The starting design is an antibody Fv that sits across helices and loops of a DUF4406 domain-containing protein from Brachyspira. Every structure here is computed, and every gain or loss in binding is a prediction rather than a measurement.

Target: MEKIKIYLSGAITGRENYEQEFYEARDKVADFMKSRNIDCEVIVPCDYDYLNKTGIWEEYLKNDIKLLLDSDCLIDIENESYESKGAMLEKRICLSLGIPKYASIKYNM

Starting design: VH: EVQLVESGPSLVKPSQTLSLTCSVTGDSVAYKYWNWIRKFPGNKLEFMGYIRYGDLVEYKPSLKSRISITRDTSKNQYFLQLNSVTAEDTATYYCARRRRLDDGGPWAYDYWGQGTSVTVSS VL: DIQMTQTTSSLSASLGDGITISCRASQDIRKLLNWYQQKPDGTVKLLIYYADKLASGVPSRFSGSGSGTDYSLTISNLEQEDIATYFCQQTYLWPGTFGGGTKLEIK

Co-folded model of the target and the binder:
Amino acid sequence: MEKIKIYLSGAITGRENYEQEFYEARDKVADFMKSRNIDCEVIVPCDYDYLNKTGIWEEYLKNDIKLLLDSDCLIDIENESYESKGAMLEKRICLSLGIPKYASIKYNM
Amino acid sequence: EVQLVESGPSLVKPSQTLSLTCSVTGDSVAYKYWNWIRKFPGNKLEFMGYIRYGDLVEYKPSLKSRISITRDTSKNQYFLQLNSVTAEDTATYYCARRRRLDDGGPWAYDYWGQGTSVTVSS
Amino acid sequence: DIQMTQTTSSLSASLGDGITISCRASQDIRKLLNWYQQKPDGTVKLLIYYADKLASGVPSRFSGSGSGTDYSLTISNLEQEDIATYFCQQTYLWPGTFGGGTKLEIK
């Protein structure tokens, strides 16, 4: 059991600076885990957008699902993600597969 | 509001390197995709390449051997270098911001510079 | 590469009229199509993305439609500020490719 893999979930639609929101959340999660002496890898889905050679939603979704399935847990960055179809689908997948999900780094996880 | 402004020489001799700067205000060049696009005589637009978070780049394959895109986040600028230019590189050069517009994957160039005209001639 | 064709290179119309600009792709692009406006001074603006979604701040007299290989930009109630060249772009396959442009003139 090497690193804990943490998938970040959040909204993109209507959010001009969603990448910044994801990367700031990654840094907070990484700092928290380091302070607890836990080795982790934080998966930021938008880091992988460049691998999608088509603009088709299905390709983005398939890649994101693969990243989520390879992760030990999901953290919701709570950037109004409850209005996001993609973020809500990811939460339903976690519920069905028993993948732990946590809300917001601001709750001192 | 976001603004992009291209700057650089308007005339470059064949075989030299074309160097352009994009100065950005109203947003950080650290995030999103920062592109170079050119328009040839006759209105043909061509994607050249981009730089994104972590200094990662992707170039159009036909240009890959002679293009370089870099950035300076402290000045909020990004740069184009195009080596070994010929008359076929004569075009108006634009910087443009690309971002994903919703969860479903659609993206676009939502802000552009006004363009800078570059002629390659002896 | 996907070829994008705007058969009409220029159009003339009167203030207050409606016009339609066509764009055809060499293959199905699944509505992954954008429209851009380039004013005579060189400034470029996103109008429409995903074939029919209006970009932020764009007047509702602009609209897009289409599917498969055939797409259109419609401008109603033409105003003087609409003098520009209009480009379509597919974003279905990398790299995104552009149409040749349609220049709109107001007579």

Numbering is sequential along each chain. Binder residues carry VH or VL, and all others are the target's. VH Lys32, Arg52, Arg97 and Arg100 meet the acidic Glu16, Asp47 and Asp49, while VH Tyr31 and Tyr53 rest on Tyr23. VL grips the loop from Lys53 to Ile56, partly through backbone hydrogen bonds.

The first variant changes VH aspartate 102 to asparagine, VH glycine 105 to proline and VL arginine 30 to tyrosine. The aspartate lies against Thr13, the glycine grazes Gly55, Trp57 and Tyr60, and the arginine pairs with Glu58. Predicted binding is improved, and all three are kept. VH Pro105 settles onto Gly55 and Trp57 and may stiffen its loop, perhaps outweighing the lost salt bridge.

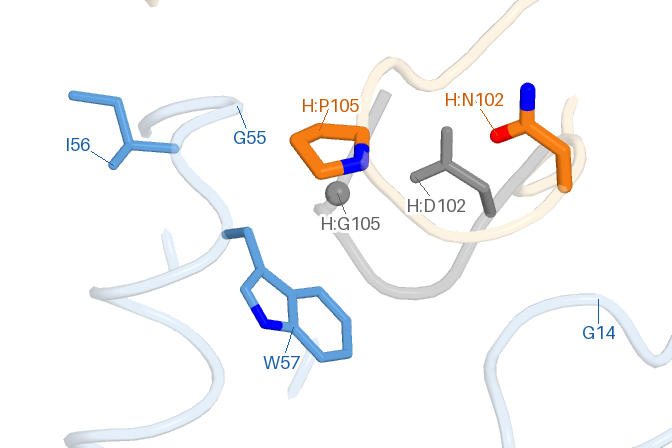
VH Asp102 to Asn and Gly105 to Pro near Gly14, Gly55 and Trp57, with old side chains gray (overlaid on the new pose), new ones orange and target residues blue. These views use one predicted model apiece and draw its polar contacts as dashes; the description keeps to bonds found in a majority of the models.

Next come VH aspartate 27 to serine, tyrosine 33 to arginine and arginine 100 to tyrosine. These sit near Glu16, lightly against Glu19 and Asp49, and on Ile12, respectively. The variant badly underperforms in silico, with no reliable pose. Removing a positive charge that initially paired with Asp49 is one possible cause.

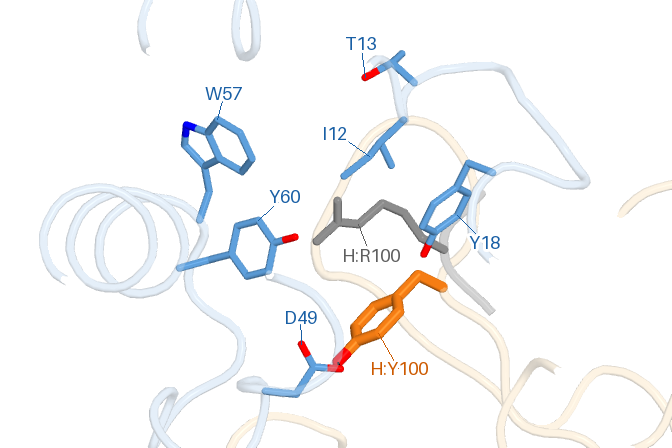
VH Arg100 to Tyr, with Ile12, Tyr18, Asp49 and Tyr60.

VH leucine 56 to glutamate alters a residue without steady contacts. It comes with VL leucine 32 to tyrosine, on Gly55 and Ile56, and VL tryptophan 94 to leucine, on Lys53. The predicted effect is strongly negative. The glutamate probably repels nearby Asp47, and VL loses its Gly55 packing and its hydrogen bond to Lys53.

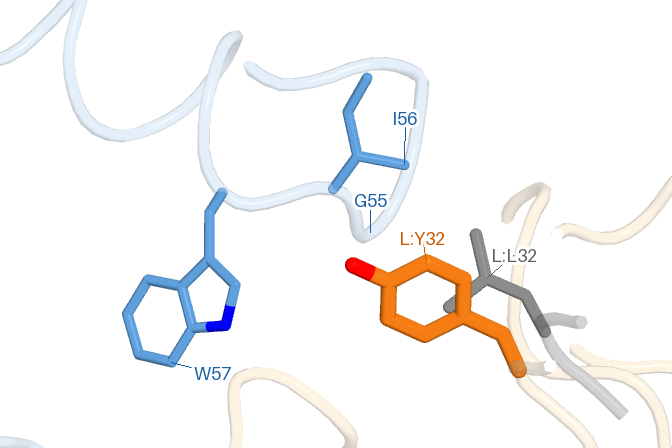
VL Leu32 to Tyr, with Gly55, Ile56 and Trp57.

Another variant takes VH lysine 32 to glycine, tyrosine 33 to arginine and proline 105 to glycine. The lysine touches Glu16, Asn17 and Glu19, the tyrosine brushes Asp49, and the proline covers Gly55 and Trp57. Predicted binding is sharply reduced. VH Arg33 gains salt bridges to Glu19 and Asp49, but these apparently cannot repay the contacts both glycines give up.

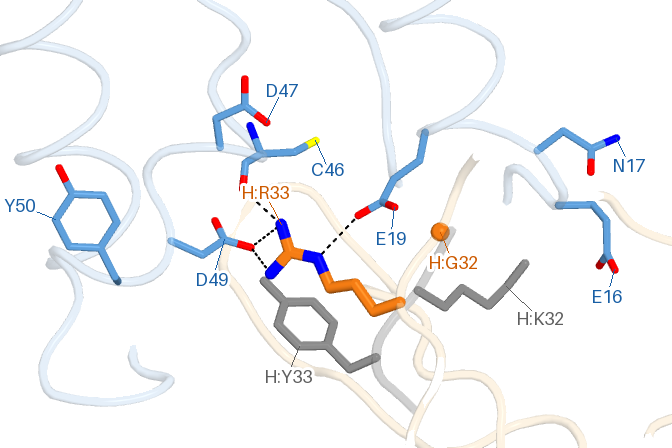
VH Tyr33 to Arg and Lys32 to Gly, with Glu16, Asn17, Glu19 and Asp49.

VH tyrosine 53 to tryptophan replaces a ring that lies on Tyr23 and hydrogen-bonds to Arg26. Alongside are VH arginine 97 to asparagine, at a salt bridge with Glu16, and VH asparagine 102 to serine, barely reaching Thr13. The set is predicted to be very damaging, and no convincing pose emerges. The lost hydroxyl or charge could be responsible.

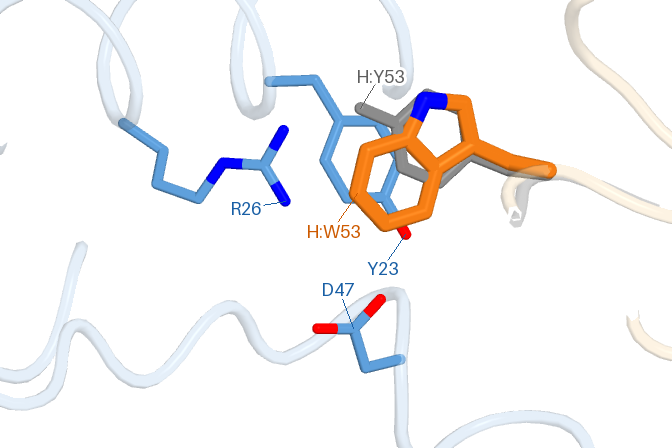
VH Tyr53 to Trp, overlaid on the earlier pose, with Tyr23, Arg26 and Asp47.

The next substitutions are VH leucine 56 to glutamine, VH arginine 99 to lysine and VL tyrosine 92 to lysine. The leucine is free, the arginine pairs with Glu16, and the tyrosine contacts Thr54, Gly55 and Ile56. They are predicted to impair binding greatly. VH Lys99 keeps the salt bridge but not the packing, and VL Lys92 holds only Ile56, suggesting that side-chain shape matters at these sites.

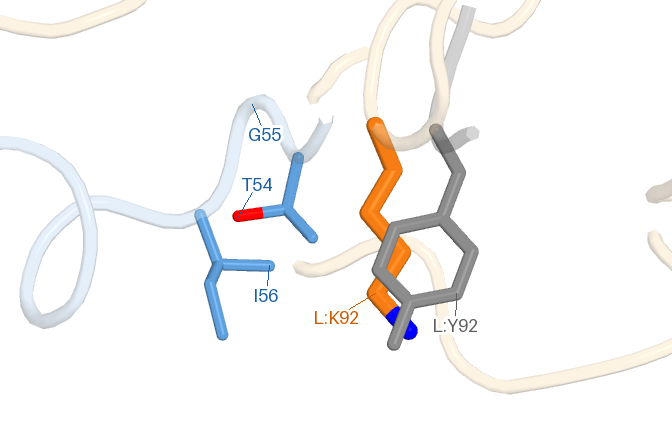
VL Tyr92 to Lys, with Thr54, Gly55 and Ile56.

VH tyrosine 53 to tryptophan returns, with VH arginine 100 to lysine and aspartate 103 to glutamate. The old residues touch Tyr23 and Arg26, Ile12, and Thr13, respectively. Predicted binding falls steeply, with no dependable pose. Every charge is preserved, so the problem is probably one of fit.

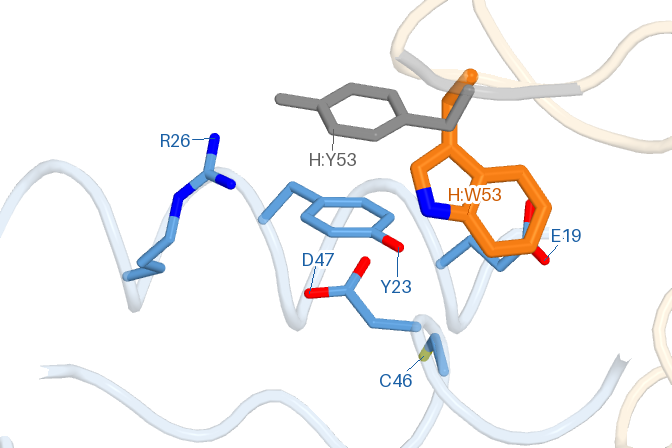
VH Tyr53 to Trp, overlaid on the earlier pose, with Glu19, Tyr23 and Arg26.

Then come VH valine 29 to isoleucine, VH leucine 56 to arginine and VL threonine 91 to valine. Only the threonine touches the target, faintly, at Gly55. This variant outperforms the best design so far in silico and replaces it. VH Arg56 forms a salt bridge with Asp47, a plausible source of the gain, since the other two add no contacts.

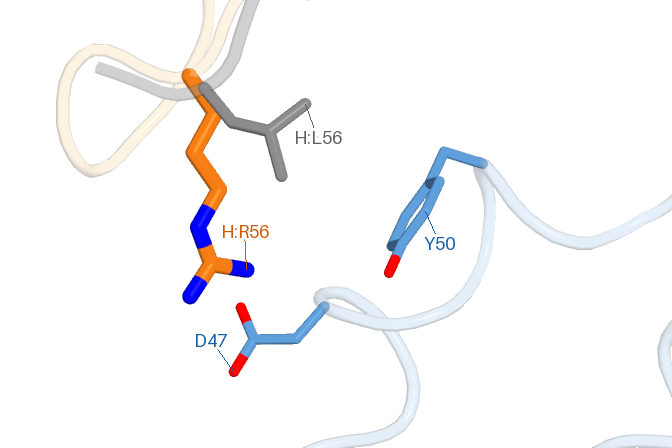
VH Leu56 to Arg, with Asp47 and Tyr50.

VH lysine 32 to glycine, at Glu16 and Asn17, now accompanies VH valine 57 to threonine, away from the target, and VH leucine 101 to valine, skimming Gly14. The predicted effect is heavily negative, and the pose is unresolved. The lysine is the likeliest loss, having the most contacts.

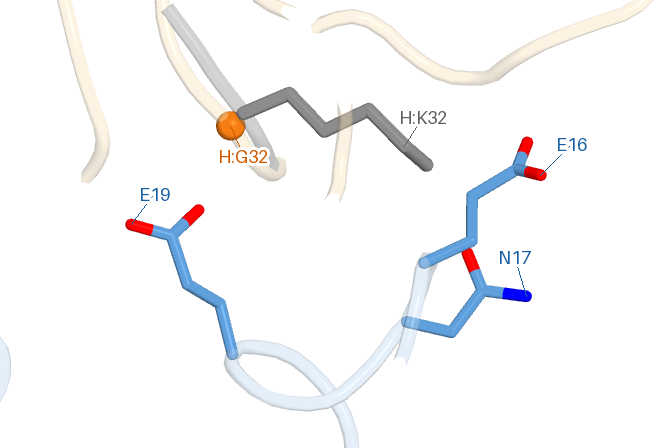
VH Lys32 to Gly, overlaid on the earlier pose, with Glu16, Asn17 and Glu19.

VH tyrosine 33 to arginine is next combined with VL leucine 93 to aspartate and VL proline 95 to aspartate. The tyrosine lightly touches Glu19, Cys46 and Asp49, the leucine Lys53 and Thr54, and the proline nothing steadily. Predicted binding is reduced, although VH Arg33 pairs with Asp49. The contacts do not explain the drop.

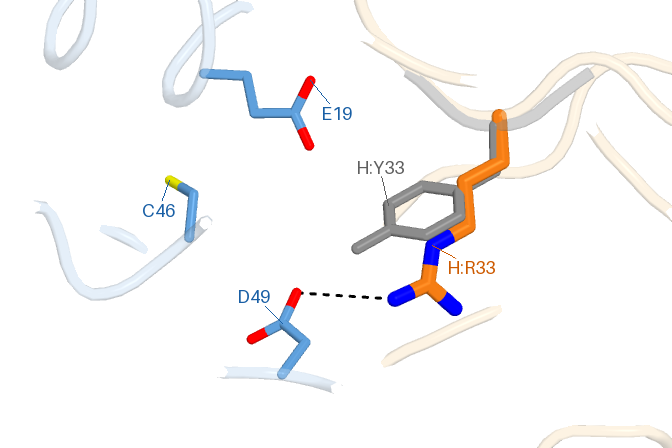
VH Tyr33 to Arg, with Glu19, Cys46 and Asp49.

VL leucine 93 to aspartate, beside Lys53 and Thr54, also appears with VH arginine 98 to alanine and VL alanine 55 to glutamine, both without steady contacts. The combination is predicted to be advantageous and is carried forward. The new side chains hardly reach the target, but VH Lys32 gains a salt bridge to Glu16 and VH Glu58 one to Lys53, so the benefit may be indirect.

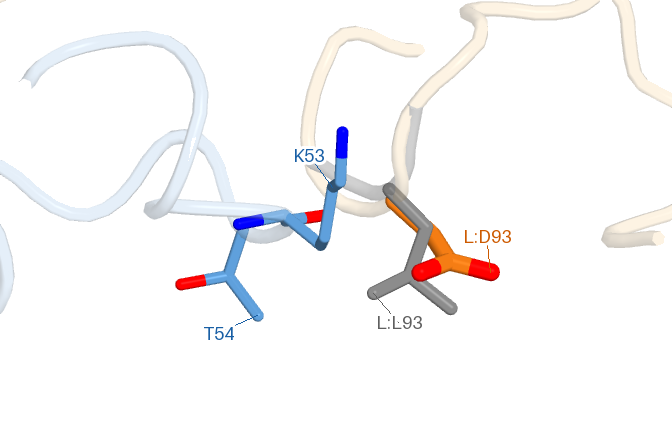
VL Leu93 to Asp, with Lys53 and Thr54.

The following variant changes VH tyrosine 33 to aspartate, arginine 99 to leucine and aspartate 103 to histidine. The tyrosine borders Asp49, the arginine pairs with Glu16, and the aspartate contacts Thr13 and Trp57. It underperforms by a wide margin in silico. The pose shifts, and VH His103 finds new partners, including Tyr18, Asn52 and Asp64. Salt bridges to Glu16 and Asp47 break, which probably costs more.

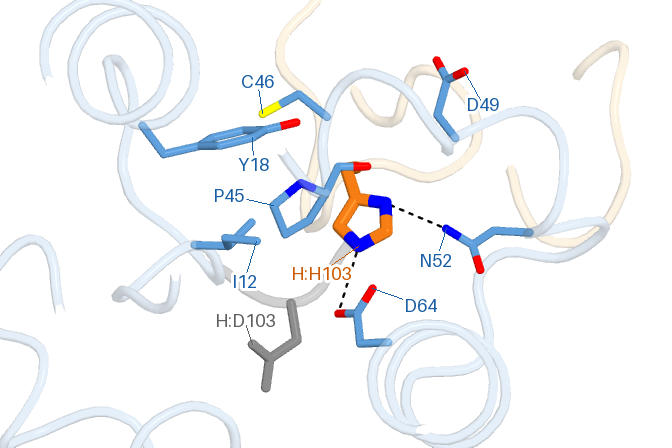
VH Asp103 to His, the old binder overlaid on the new pose, with Tyr18, Asp49, Asn52 and Asp64.

VH tyrosine 53 to aspartate, VH proline 105 to leucine and VL tyrosine 92 to glutamate alter contacts with Tyr23 and Arg26, Gly55 and Tyr60, and Gly55 and Ile56, respectively. They are predicted to impair binding severely, leaving no trustworthy pose. Small or flexible acids are presumably poor substitutes for rings that pack against the target.

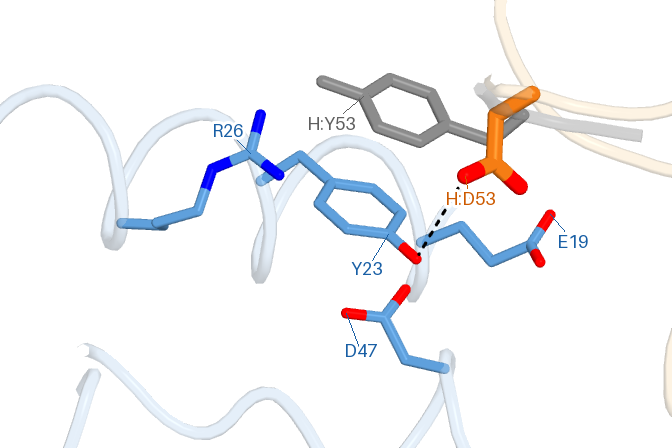
VH Tyr53 to Asp, with Tyr23, Arg26 and Asp47.

VH alanine 30 to lysine, at a position without contacts, joins VH lysine 32 to glycine, at Glu16 and Asn17, and VH proline 106 to serine, on Tyr60. Predicted binding is much reduced. The pose moves and all those contacts vanish. VH Lys30 engages nothing, so a nearby charge seemingly cannot stand in for VH Lys32.

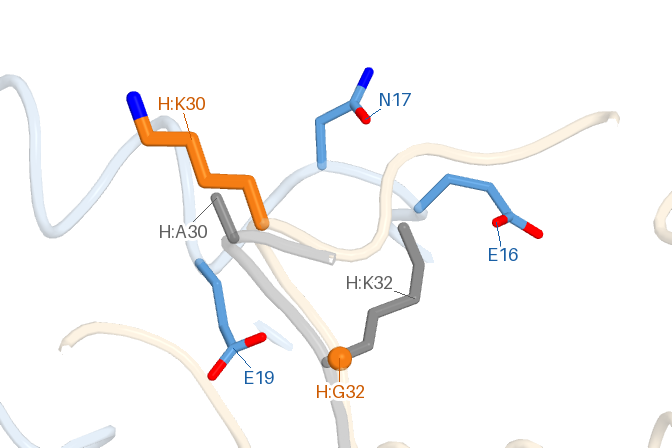
VH Lys32 to Gly and Ala30 to Lys, with Glu16, Asn17 and Glu19.

VH tyrosine 33 to arginine, near Asp49, is tried with VH arginine 97 to leucine, at Glu16, and VL tyrosine 92 to arginine, on Gly55 and Ile56. The predicted effect is negative. VH Arg33 makes no salt bridge here. VL Arg92 keeps the Gly55 bond and adds one to Thr54, but losing its Ile56 packing and the VH Arg97 salt bridge probably outweighs that.

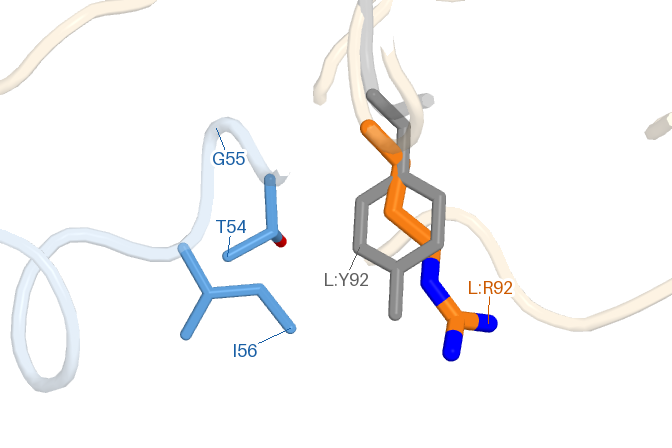
VL Tyr92 to Arg, with Thr54, Gly55 and Ile56.

The overall best design carries VH Ile29, Arg56, Ala98, Asn102 and Pro105, with VL Tyr30, Gln55, Val91 and Asp93. Its predicted binding is greatly improved over the start, and its modelled interface is confident.

Final design: VH: EVQLVESGPSLVKPSQTLSLTCSVTGDSIAYKYWNWIRKFPGNKLEFMGYIRYGDRVEYKPSLKSRISITRDTSKNQYFLQLNSVTAEDTATYYCARARRLNDGPPWAYDYWGQGTSVTVSS VL: DIQMTQTTSSLSASLGDGITISCRASQDIYKLLNWYQQKPDGTVKLLIYYADKLQSGVPSRFSGSGSGTDYSLTISNLEQEDIATYFCQQVYDWPGTFGGGTKLEIK

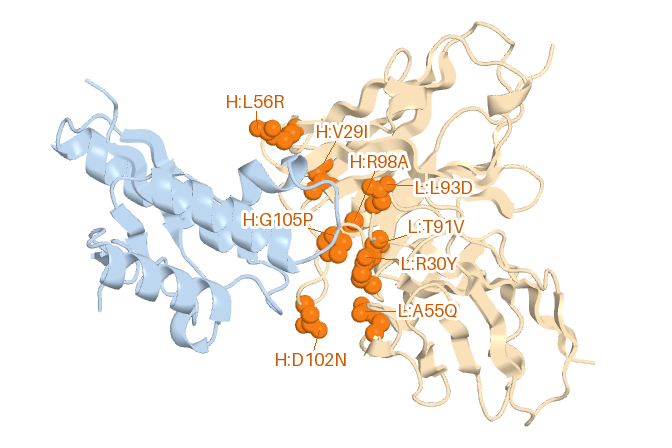
The final complex, target pale blue and binder pale orange, with side chains that differ from the start as orange spheres.

Substitutions always came in threes, so single-position lessons are inferences. The predictions favor well-placed positive charges: VH Lys32, Arg97 and Arg99 around Glu16, VH Arg52 at Glu19 and Asp47, and VH Arg100 at Asp49. Arginine also looks preferable to glutamate or glutamine at VH 56, though its salt bridge is not evident in the final model.

They also favor tyrosines at VH 31 and 53 against Tyr23, and VH Asp103 at Thr13. The stretch from Lys53 to Tyr60 suits nonpolar and aromatic packing from VH Pro105, Pro106 and Trp107 and VL Leu32, Tyr92 and Trp94, with VH Glu58 answering Lys53. They disfavor glycine at VH 32, replacing VH Tyr53 or Arg100, and charged side chains at VL 92 or VH 33, even where the latter makes new salt bridges.